Designing a minibinder for a lipocalin-like protein

Let's begin with a tyrosine. It sits on a strand of our target, a lipocalin-like domain-containing protein from Hyphomicrobiales, offering an aromatic ring in a site otherwise rich in arginines and small polar residues. Every structure and binding outcome we discuss is computed, and none is measured.

Here is the target: MKPLIRKAAPVLLATAALAGVFMSTPSKLASASAVDGLLGSWRGGGTARYTSGSERLSCNAYYRGGGSSLGLSVICNSPTSKVHIRSNLRVSGNSVSGSWEERTYNAAGSASGSLTPGRLNIRISGTVNGSMTVNFTQSRQSVSISTTGTSLRGVSMSLSRSG

And here is the starting minibinder, 93 residues long: DPPDLAGLSREELIEFLREIFERYYPDGDDMDFEDFLEFFLDAMRRYGPKGADPDAFFRAFRRAFGRNPDFFQDFQSLVLDHPDDFRELIRQQ

A model of the two together, with the target as the first chain:
């Protein structure tokens, strides 16, 4: 009951926050200024869905950097768990690559994918494997995540600027 | 209560920053000190070298931490009052 659900949920909540990093300008080639739209703090919530049920999430996210580099830190809370994600990412043209870690359960891996105007598609791999789609504007994001091989099946969330 | 930061080691500067940060974020539920420190160092490297744009530093910092105005105010005052005292932290990177 508690160990299995807690471990699966926090890791996958961690991977969800990575996707919210890449808000870029509407260029076919993502530019260095795309990161400026993401910098700062964001808050929101969503739902994590498991084989055993679902949970409400509350998340705070902070983005740093500029140009073609973007770092993020995300803390999500649910009634049963807390997730703390850190990531460092690079954007080159339409390509995105980097690493992620989740510090509560010591999960880690790599992220790669693409960024087009208003949309980010990422595959994540490592301790957890899956995919993530983010649709975003200057002030709002929606995130959809699918994972495999764990008790978490998916995450949906919406974020808006908080600062 | 202006502190004397001149001559502090890197470790002493980090612990001083931790003390200030933990006054406003004691449980790590919203933000962790290591995340804050990485943000601080990244912003100082980008905007804090001699000849840099200090207004850009405070704009970036307000964007991230302006939701907590007392924390932002204390930290802004610290940086303005000690413009060269954090050099040891930046040089390690």
């Amino acid at each position: 009951m508690k160990p299995l659900i807690r471990k699966a949920a926090p890791v996958l909540l961690a991977t969800a926050a990575l996707a919210g990093v890449f808000m870029s300008t509407p260029s076919k080639l993502a530019s260095a200024s795309a990161v400026d739209g993401l910098l700062g703090s964001w808050r929101g919530g969503g739902t994590a869905r498991y084989t055993s049920g679902s949970e409400r999430l509350s998340c705070n996210a902070y983005y740093r950097g500029g140009g073609s580099s973007l770092g993020l830190s995300v803390i999500c809370n649910s009634p049963t768990s807390k997730v703390h994600i850190r990531s460092n990412l690079r954007v080159s043209g339409n390509s995105v690559s980097g690493s992620w870690e989740e510090r509560t359960y010591n999960a880690a891996g790599s992220a790669s994918g693409s960024l087009t105007p208003g949309r980010l598609n990422i595959r994540i791999s490592g301790t957890v494997n899956g995919s993530m789609t983010v649709n975003f504007t200057q002030s709002r994001q929606s995130v959809s995540i699918s994972t495999t091989g764990t008790s978490l099946r998916g995450v949906s969330m919406s974020l808006s600027r908080s600062g | 209560d202006p502190p004397d930061l001149a001559g502090l080691s890197r470790e002493e500067l980090i612990e001083f920053l931790r003390e200030i940060f933990e006054r406003y974020y004691p449980d790590g539920d919203d933000m962790d000190f290591e995340d804050f420190l990485e943000f601080f160092l990244d912003a100082m490297r980008r905007y804090g070298p001699k000849g840099a744009d200090p207004d850009a530093f405070f704009r970036a910092f307000r964007r991230a931490f302006g939701r907590n105005p007392d924390f932002f105010q204390d930290f802004q005052s610290l940086v303005l009052d000690h413009p060269d005292d954090f050099r040891e932290l930046i040089r390690q990177q």

Our tyrosine is the target's Tyr62, and the binder's Met31 rests against it. Nearby, the binder's Asp29, Asp30, Asp32, Glu34, Asp35 and Glu38 form salt bridges with the target's lysine and arginine side chains. Each trial makes substitutions in the best design so far, which we call the template.

We start with E34L, F39W and R46L, all in helix 2, and predicted affinity decreases. The binder's Glu34 pairs with target Arg86 and Arg103, its Phe39 grazes target Tyr63 and Arg64, and its Arg46 hydrogen-bonds to the backbone of target Gly66. Leucine can make neither polar interaction, and tryptophan needs more room. Any of these could matter, and the variant has no reliable placement to examine.

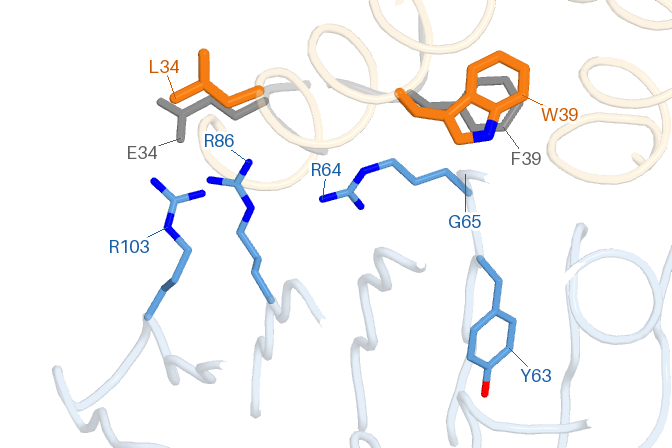
F39W and E34L are laid onto the template's pose near target Tyr63, Arg64, Arg86 and Arg103, with old side chains gray, new ones orange and target residues blue. These views use one predicted model apiece and draw its polar contacts as dashes; the text follows the consensus of the predictions, so the two can differ.

Next come A64F in helix 3 and R67D in the loop beyond it, which together are expected to help. The binder's Ala64 hardly reaches the target, whereas phenylalanine lies against target Gly40, Tyr62, Tyr63 and Arg64, and its backbone hydrogen-bonds to Ser41. The binder's Arg67 sits near a like charge, target Arg43, and aspartate turns that encounter into a salt bridge. Binder Arg63 also gains a salt bridge with target Asp36. Better filling and better charge matching probably both contribute, and this becomes the template.

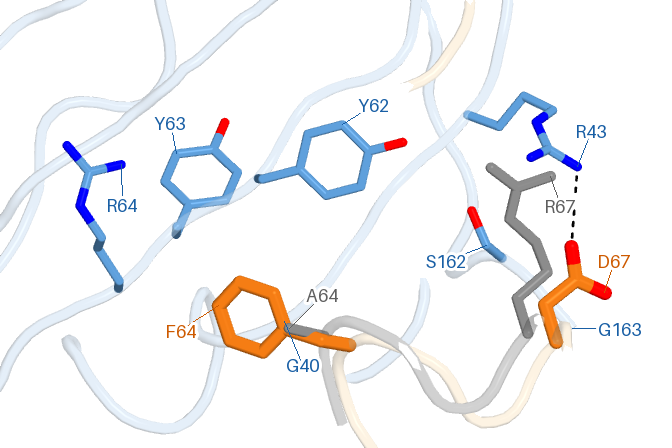
A64F and R67D are shown with target Gly40, Arg43, Tyr62, Tyr63, Arg64 and Ser162.

With E38Y and R63V, we get what is expected to be a much weaker binder. In the template, Glu38 on helix 2 pairs with target Arg64 and Arg86, while Arg63 on helix 3 holds target Asp36 by both side chain and backbone. The variant cannot be placed with confidence, plausibly because tyrosine and valine lack the charges for those bridges.

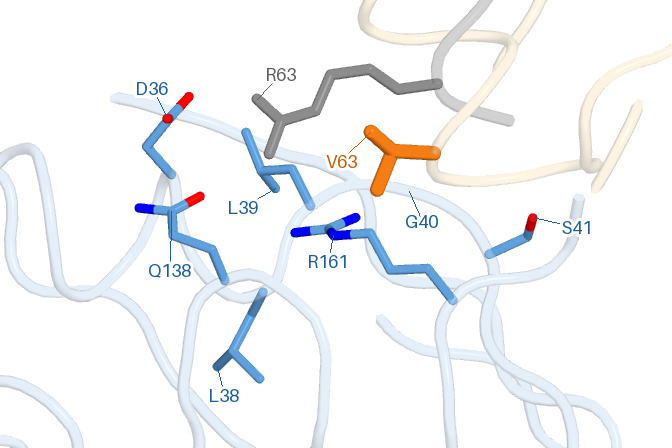
R63V is overlaid on the template's pose beside target Asp36, Leu39, Gly40 and Arg161.

The pair D27Y and F64H scores far below the template. The binder's Asp27, in the loop before helix 2, only brushes target Lys82, but its Phe64 is well seated against target Gly40 and Tyr62. Histidine is smaller and more polar, so it may fill that space poorly. With no dependable pose, though, we cannot clear the tyrosine.

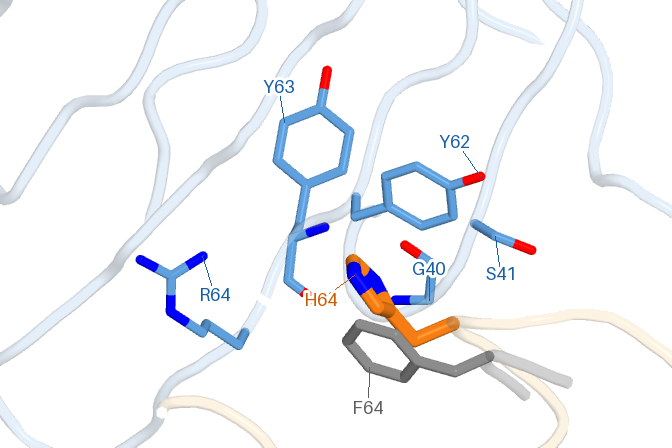
F64H is overlaid on the template's pose among target Gly40, Ser41, Tyr62, Tyr63 and Arg64.

Now take D32Q with F39Q, which are expected to hurt considerably. In the template, loop residue Asp32 rests on target His84, and Phe39 on target Arg64. Glutamine removes a negative charge at one position and a hydrophobic ring at the other. Either loss could explain why the prediction finds no convincing arrangement.

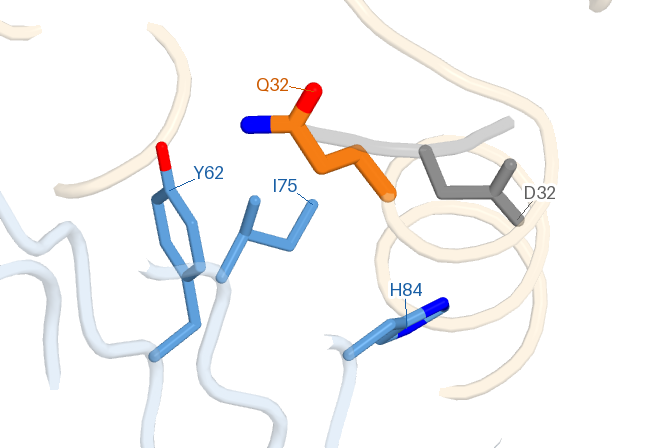
D32Q is overlaid on the template's pose near target Tyr62, Ile75 and His84.

For D42I and R63W, predicted affinity decreases sharply. The binder's Asp42, on helix 2, has only a glancing contact with target Gly65, whereas its Arg63 is tied to target Asp36. Tryptophan is large but uncharged, so the lost salt bridge is again a suspect, although the placement is too uncertain to confirm it.

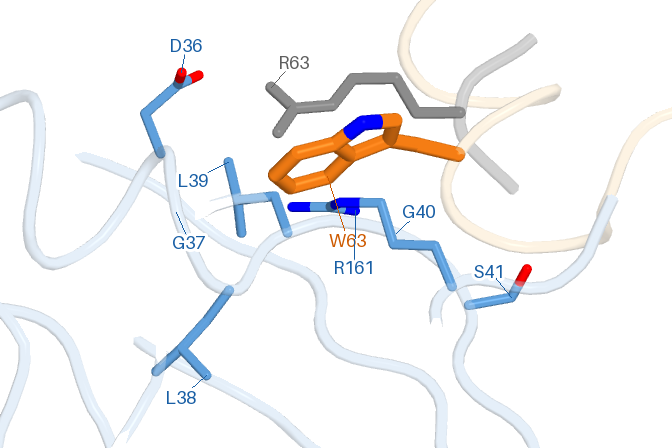
R63W is overlaid on the template's pose beside target Asp36, Leu39, Gly40 and Arg161.

D32N and E34K are expected to reduce affinity greatly. Asparagine keeps the shape of the binder's Asp32 against target His84 but drops its charge, and lysine puts a positive charge where binder Glu34 pairs with target Arg103. No trustworthy pose emerges. A reasonable inference is that this basic patch wants an acidic partner.

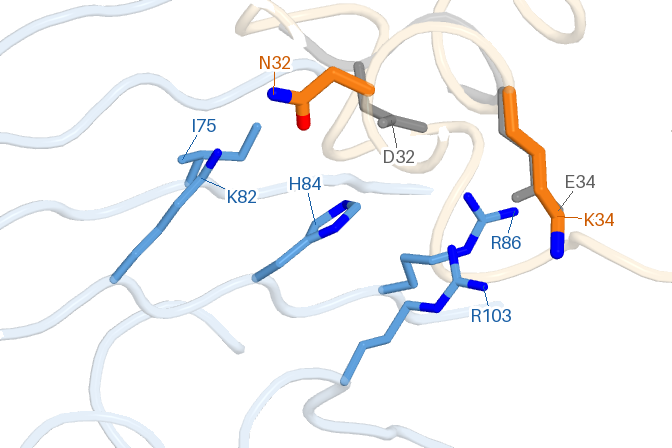
D32N and E34K are overlaid on the template's pose near target Lys82, His84, Arg86 and Arg103.

Combining F39Q with R63Q gives a design that scores well below the template, by a wide margin. The binder loses the ring that leans on target Arg64 and the charge that pairs with target Asp36, and its position becomes uncertain. Glutamine can still donate hydrogen bonds, but that does not appear to be enough in this combination.

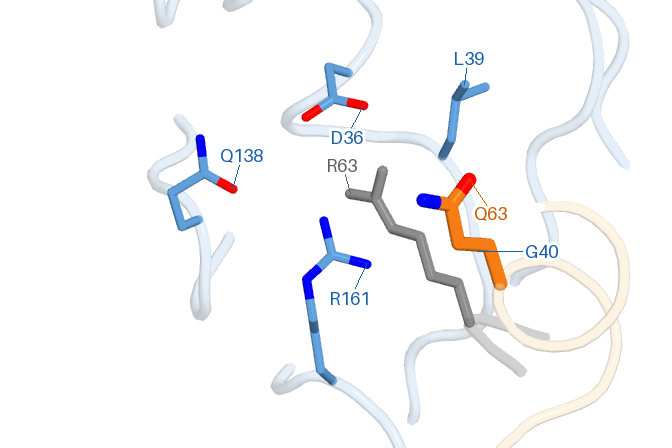
R63Q is overlaid on the template's pose beside target Asp36, Leu39, Gly40 and Arg161.

When we try D32Q with F39I, predicted affinity decreases steeply. Isoleucine keeps binder position 39 hydrophobic where phenylalanine meets target Arg64, yet the complex is still unresolved. Every variant that neutralizes binder Asp32, beside target His84, has fared badly, which casts suspicion on that change without isolating it.

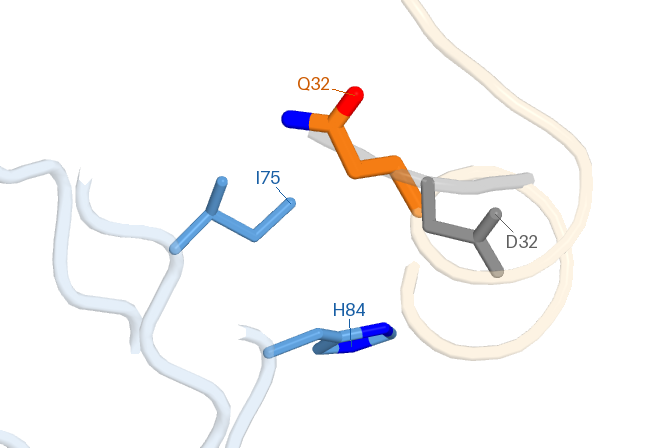
D32Q is overlaid on the template's pose next to target Ile75 and His84.

D30E and E38D are expected to enhance affinity. Both keep the charge and alter the reach. In the binder's loop, Glu30 retains a backbone hydrogen bond to target Tyr62 but gives up the bond to Asn60, while the shorter Asp38 still bridges target Arg64 and Arg86. Elsewhere, binder Arg63 gains a hydrogen bond to the backbone of target Leu39, and binder Phe64 loses contact with target Tyr63 and Arg64. These mixed changes do not clearly explain the gain. We carry both substitutions forward.

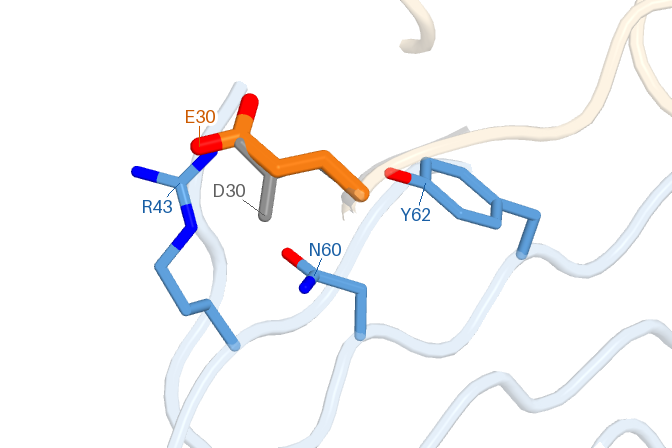
D30E is shown with target Arg43, Asn60 and Tyr62.

Then we make M31I, F39I and L80R, and the result is expected to be a much stronger binder. Ile31 packs against target Tyr62, as methionine does, and Ile39 now meets the same ring, where phenylalanine leans on target Arg64. Arg80, in helix 4, has no lasting contact with the target, just like the leucine it replaces. Binder Glu30 settles against target Asn60 and binder Phe64 regains target Tyr63, although the bridge from binder Asp29 to target Lys82 goes.

Compact, branched side chains may fit around the tyrosine more snugly, but we cannot divide the credit. Notice that F39I also appears in the earlier pairing with D32Q, so its company matters. All three substitutions enter the template.

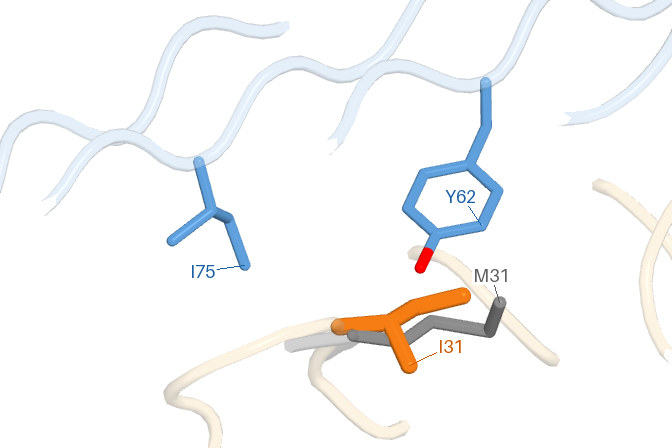
M31I is shown with target Tyr62 and Ile75.

F16A, G48A and F71L are expected to hurt badly. These binder positions lie in helix 1, a loop and helix 4, and none steadily touches the target before or after. Even so, the pose shifts: binder Phe64 leaves target Tyr62, binder Asp67 loses target Arg43, and the backbone of binder Arg63 loses its bond to target Ser41. Shrinking the phenylalanines may loosen the fold that presents these residues.

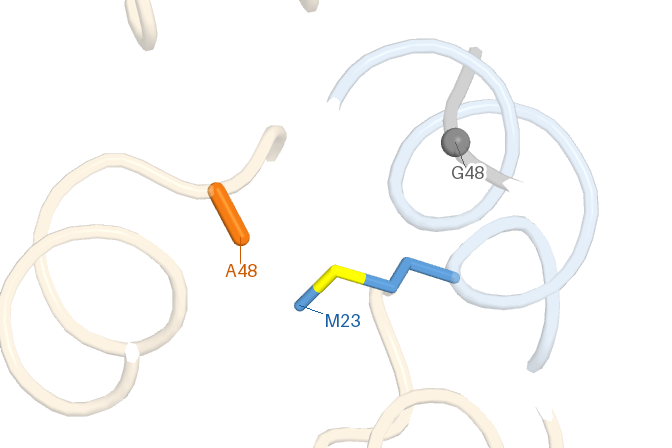
G48A is shown with target Met23, with the old binder laid onto the new pose.

With F16A, R23E and A52G, predicted affinity decreases. Again the positions, in helix 1 and a loop, are away from the interface. Yet binder Arg63 loses hydrogen bonds to the backbones of target Asp36, Leu39 and Ser41, and rests on Gly40 instead. The effect is presumably indirect, perhaps through the binder's own packing.

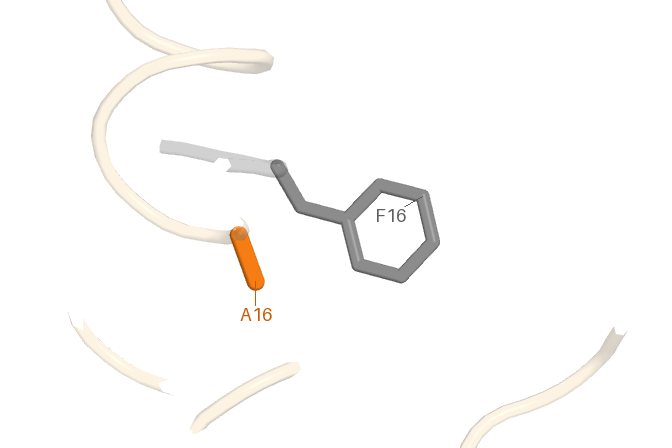
F16A is shown with no target residue close enough to draw.

The combination of E19L in helix 1 and F71L in helix 4 scores far below the template. Neither position holds the target, but binder Arg63 loses hydrogen bonds to target Leu39 and Ser41. Both variants containing F71L suffer heavily, so that phenylalanine may support the binding face, though the contacts alone cannot establish it.

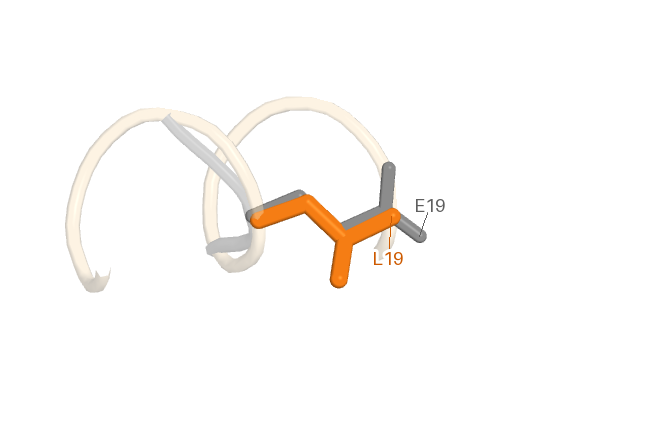
E19L is shown with no target residue within drawing range.

D27Y and D42F are expected to reduce affinity severely. The binder's Asp27 skims target Lys82, and its Asp42 now hydrogen-bonds to the backbone of target Gly65, which phenylalanine's side chain cannot do. The variant has no credible placement. Trading small acids for bulky rings probably suits these polar edges poorly.

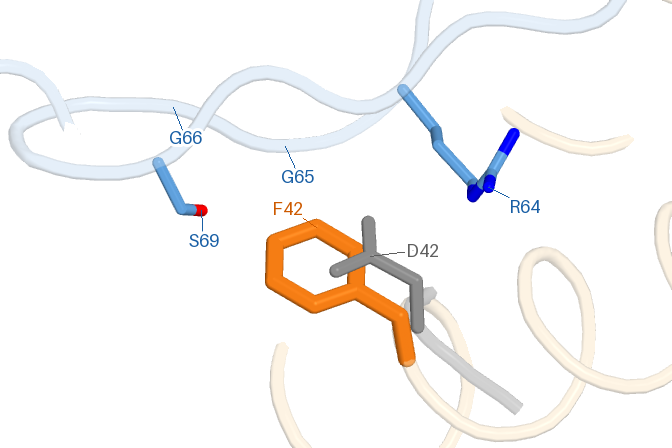
D42F is overlaid on the template's pose near target Arg64, Gly65, Gly66 and Ser69.

For I31Y with R63D, we see a large decrease in predicted affinity. The binder adopts a different pose. Its Tyr31 leaves target Tyr62 for His84, Arg86, Glu101 and Arg103, and its Asp63 abandons target Asp36, Leu39 and Ser41 for Arg43, Asn60 and Ser162. The larger ring and reversed charge may each disfavor the original fit, and the new contacts apparently do not compensate.

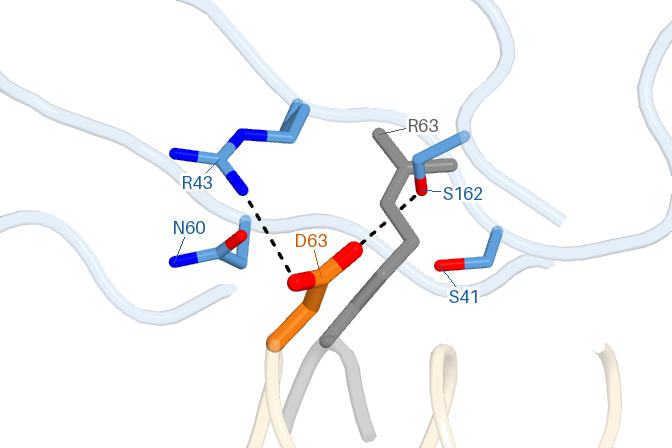
R63D is shown with target Ser41, Arg43, Asn60 and Ser162, with the old binder laid onto the new pose.

The best design, then, carries D30E, M31I, E38D, F39I, A64F, R67D and L80R. It is expected to be a far stronger binder than the starting design, and its interface is predicted with confidence.

Here is its sequence: DPPDLAGLSREELIEFLREIFERYYPDGDEIDFEDFLDIFLDAMRRYGPKGADPDAFFRAFRRFFGDNPDFFQDFQSLVRDHPDDFRELIRQQ

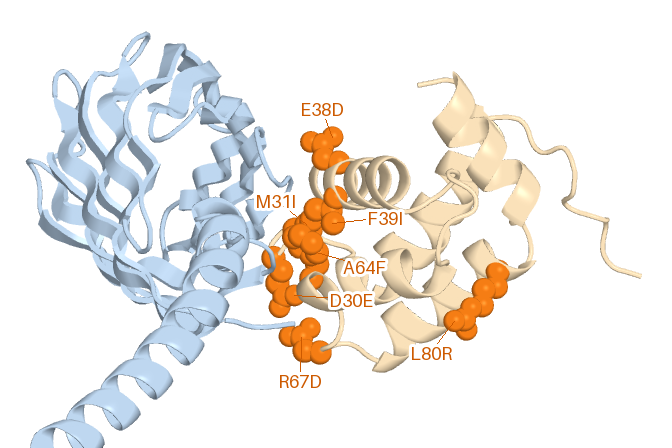
The final complex has the target in pale blue, the binder in pale orange and the side chains that differ from the start as orange spheres.

So what does this target want? The predictions favor hydrophobic packing around its Tyr62, supplied by the binder's Ile31, Ile39 and Phe64. Around that center they favor matched charges: binder Glu34 facing target Arg86 and Arg103, Asp35 engaging target Ser73, His84 and Arg86, Asp38 bridging target Arg64 and Arg86, and Asp67 meeting target Arg43. They also favor keeping acids at binder positions 30 and 32.

At the edges, the favored design hydrogen-bonds to the target's backbone, with binder Asp42 and Arg46 along target Gly65 and Gly66, and binder Arg63 along target Asp36 to Ser41. The predictions disfavor replacing that Arg63, neutralizing or reversing the acids, putting bulky hydrophobic groups at binder positions 27 and 42, and shrinking binder Phe16 or Phe71. Because the substitutions always come in groups, each of these preferences remains an inference.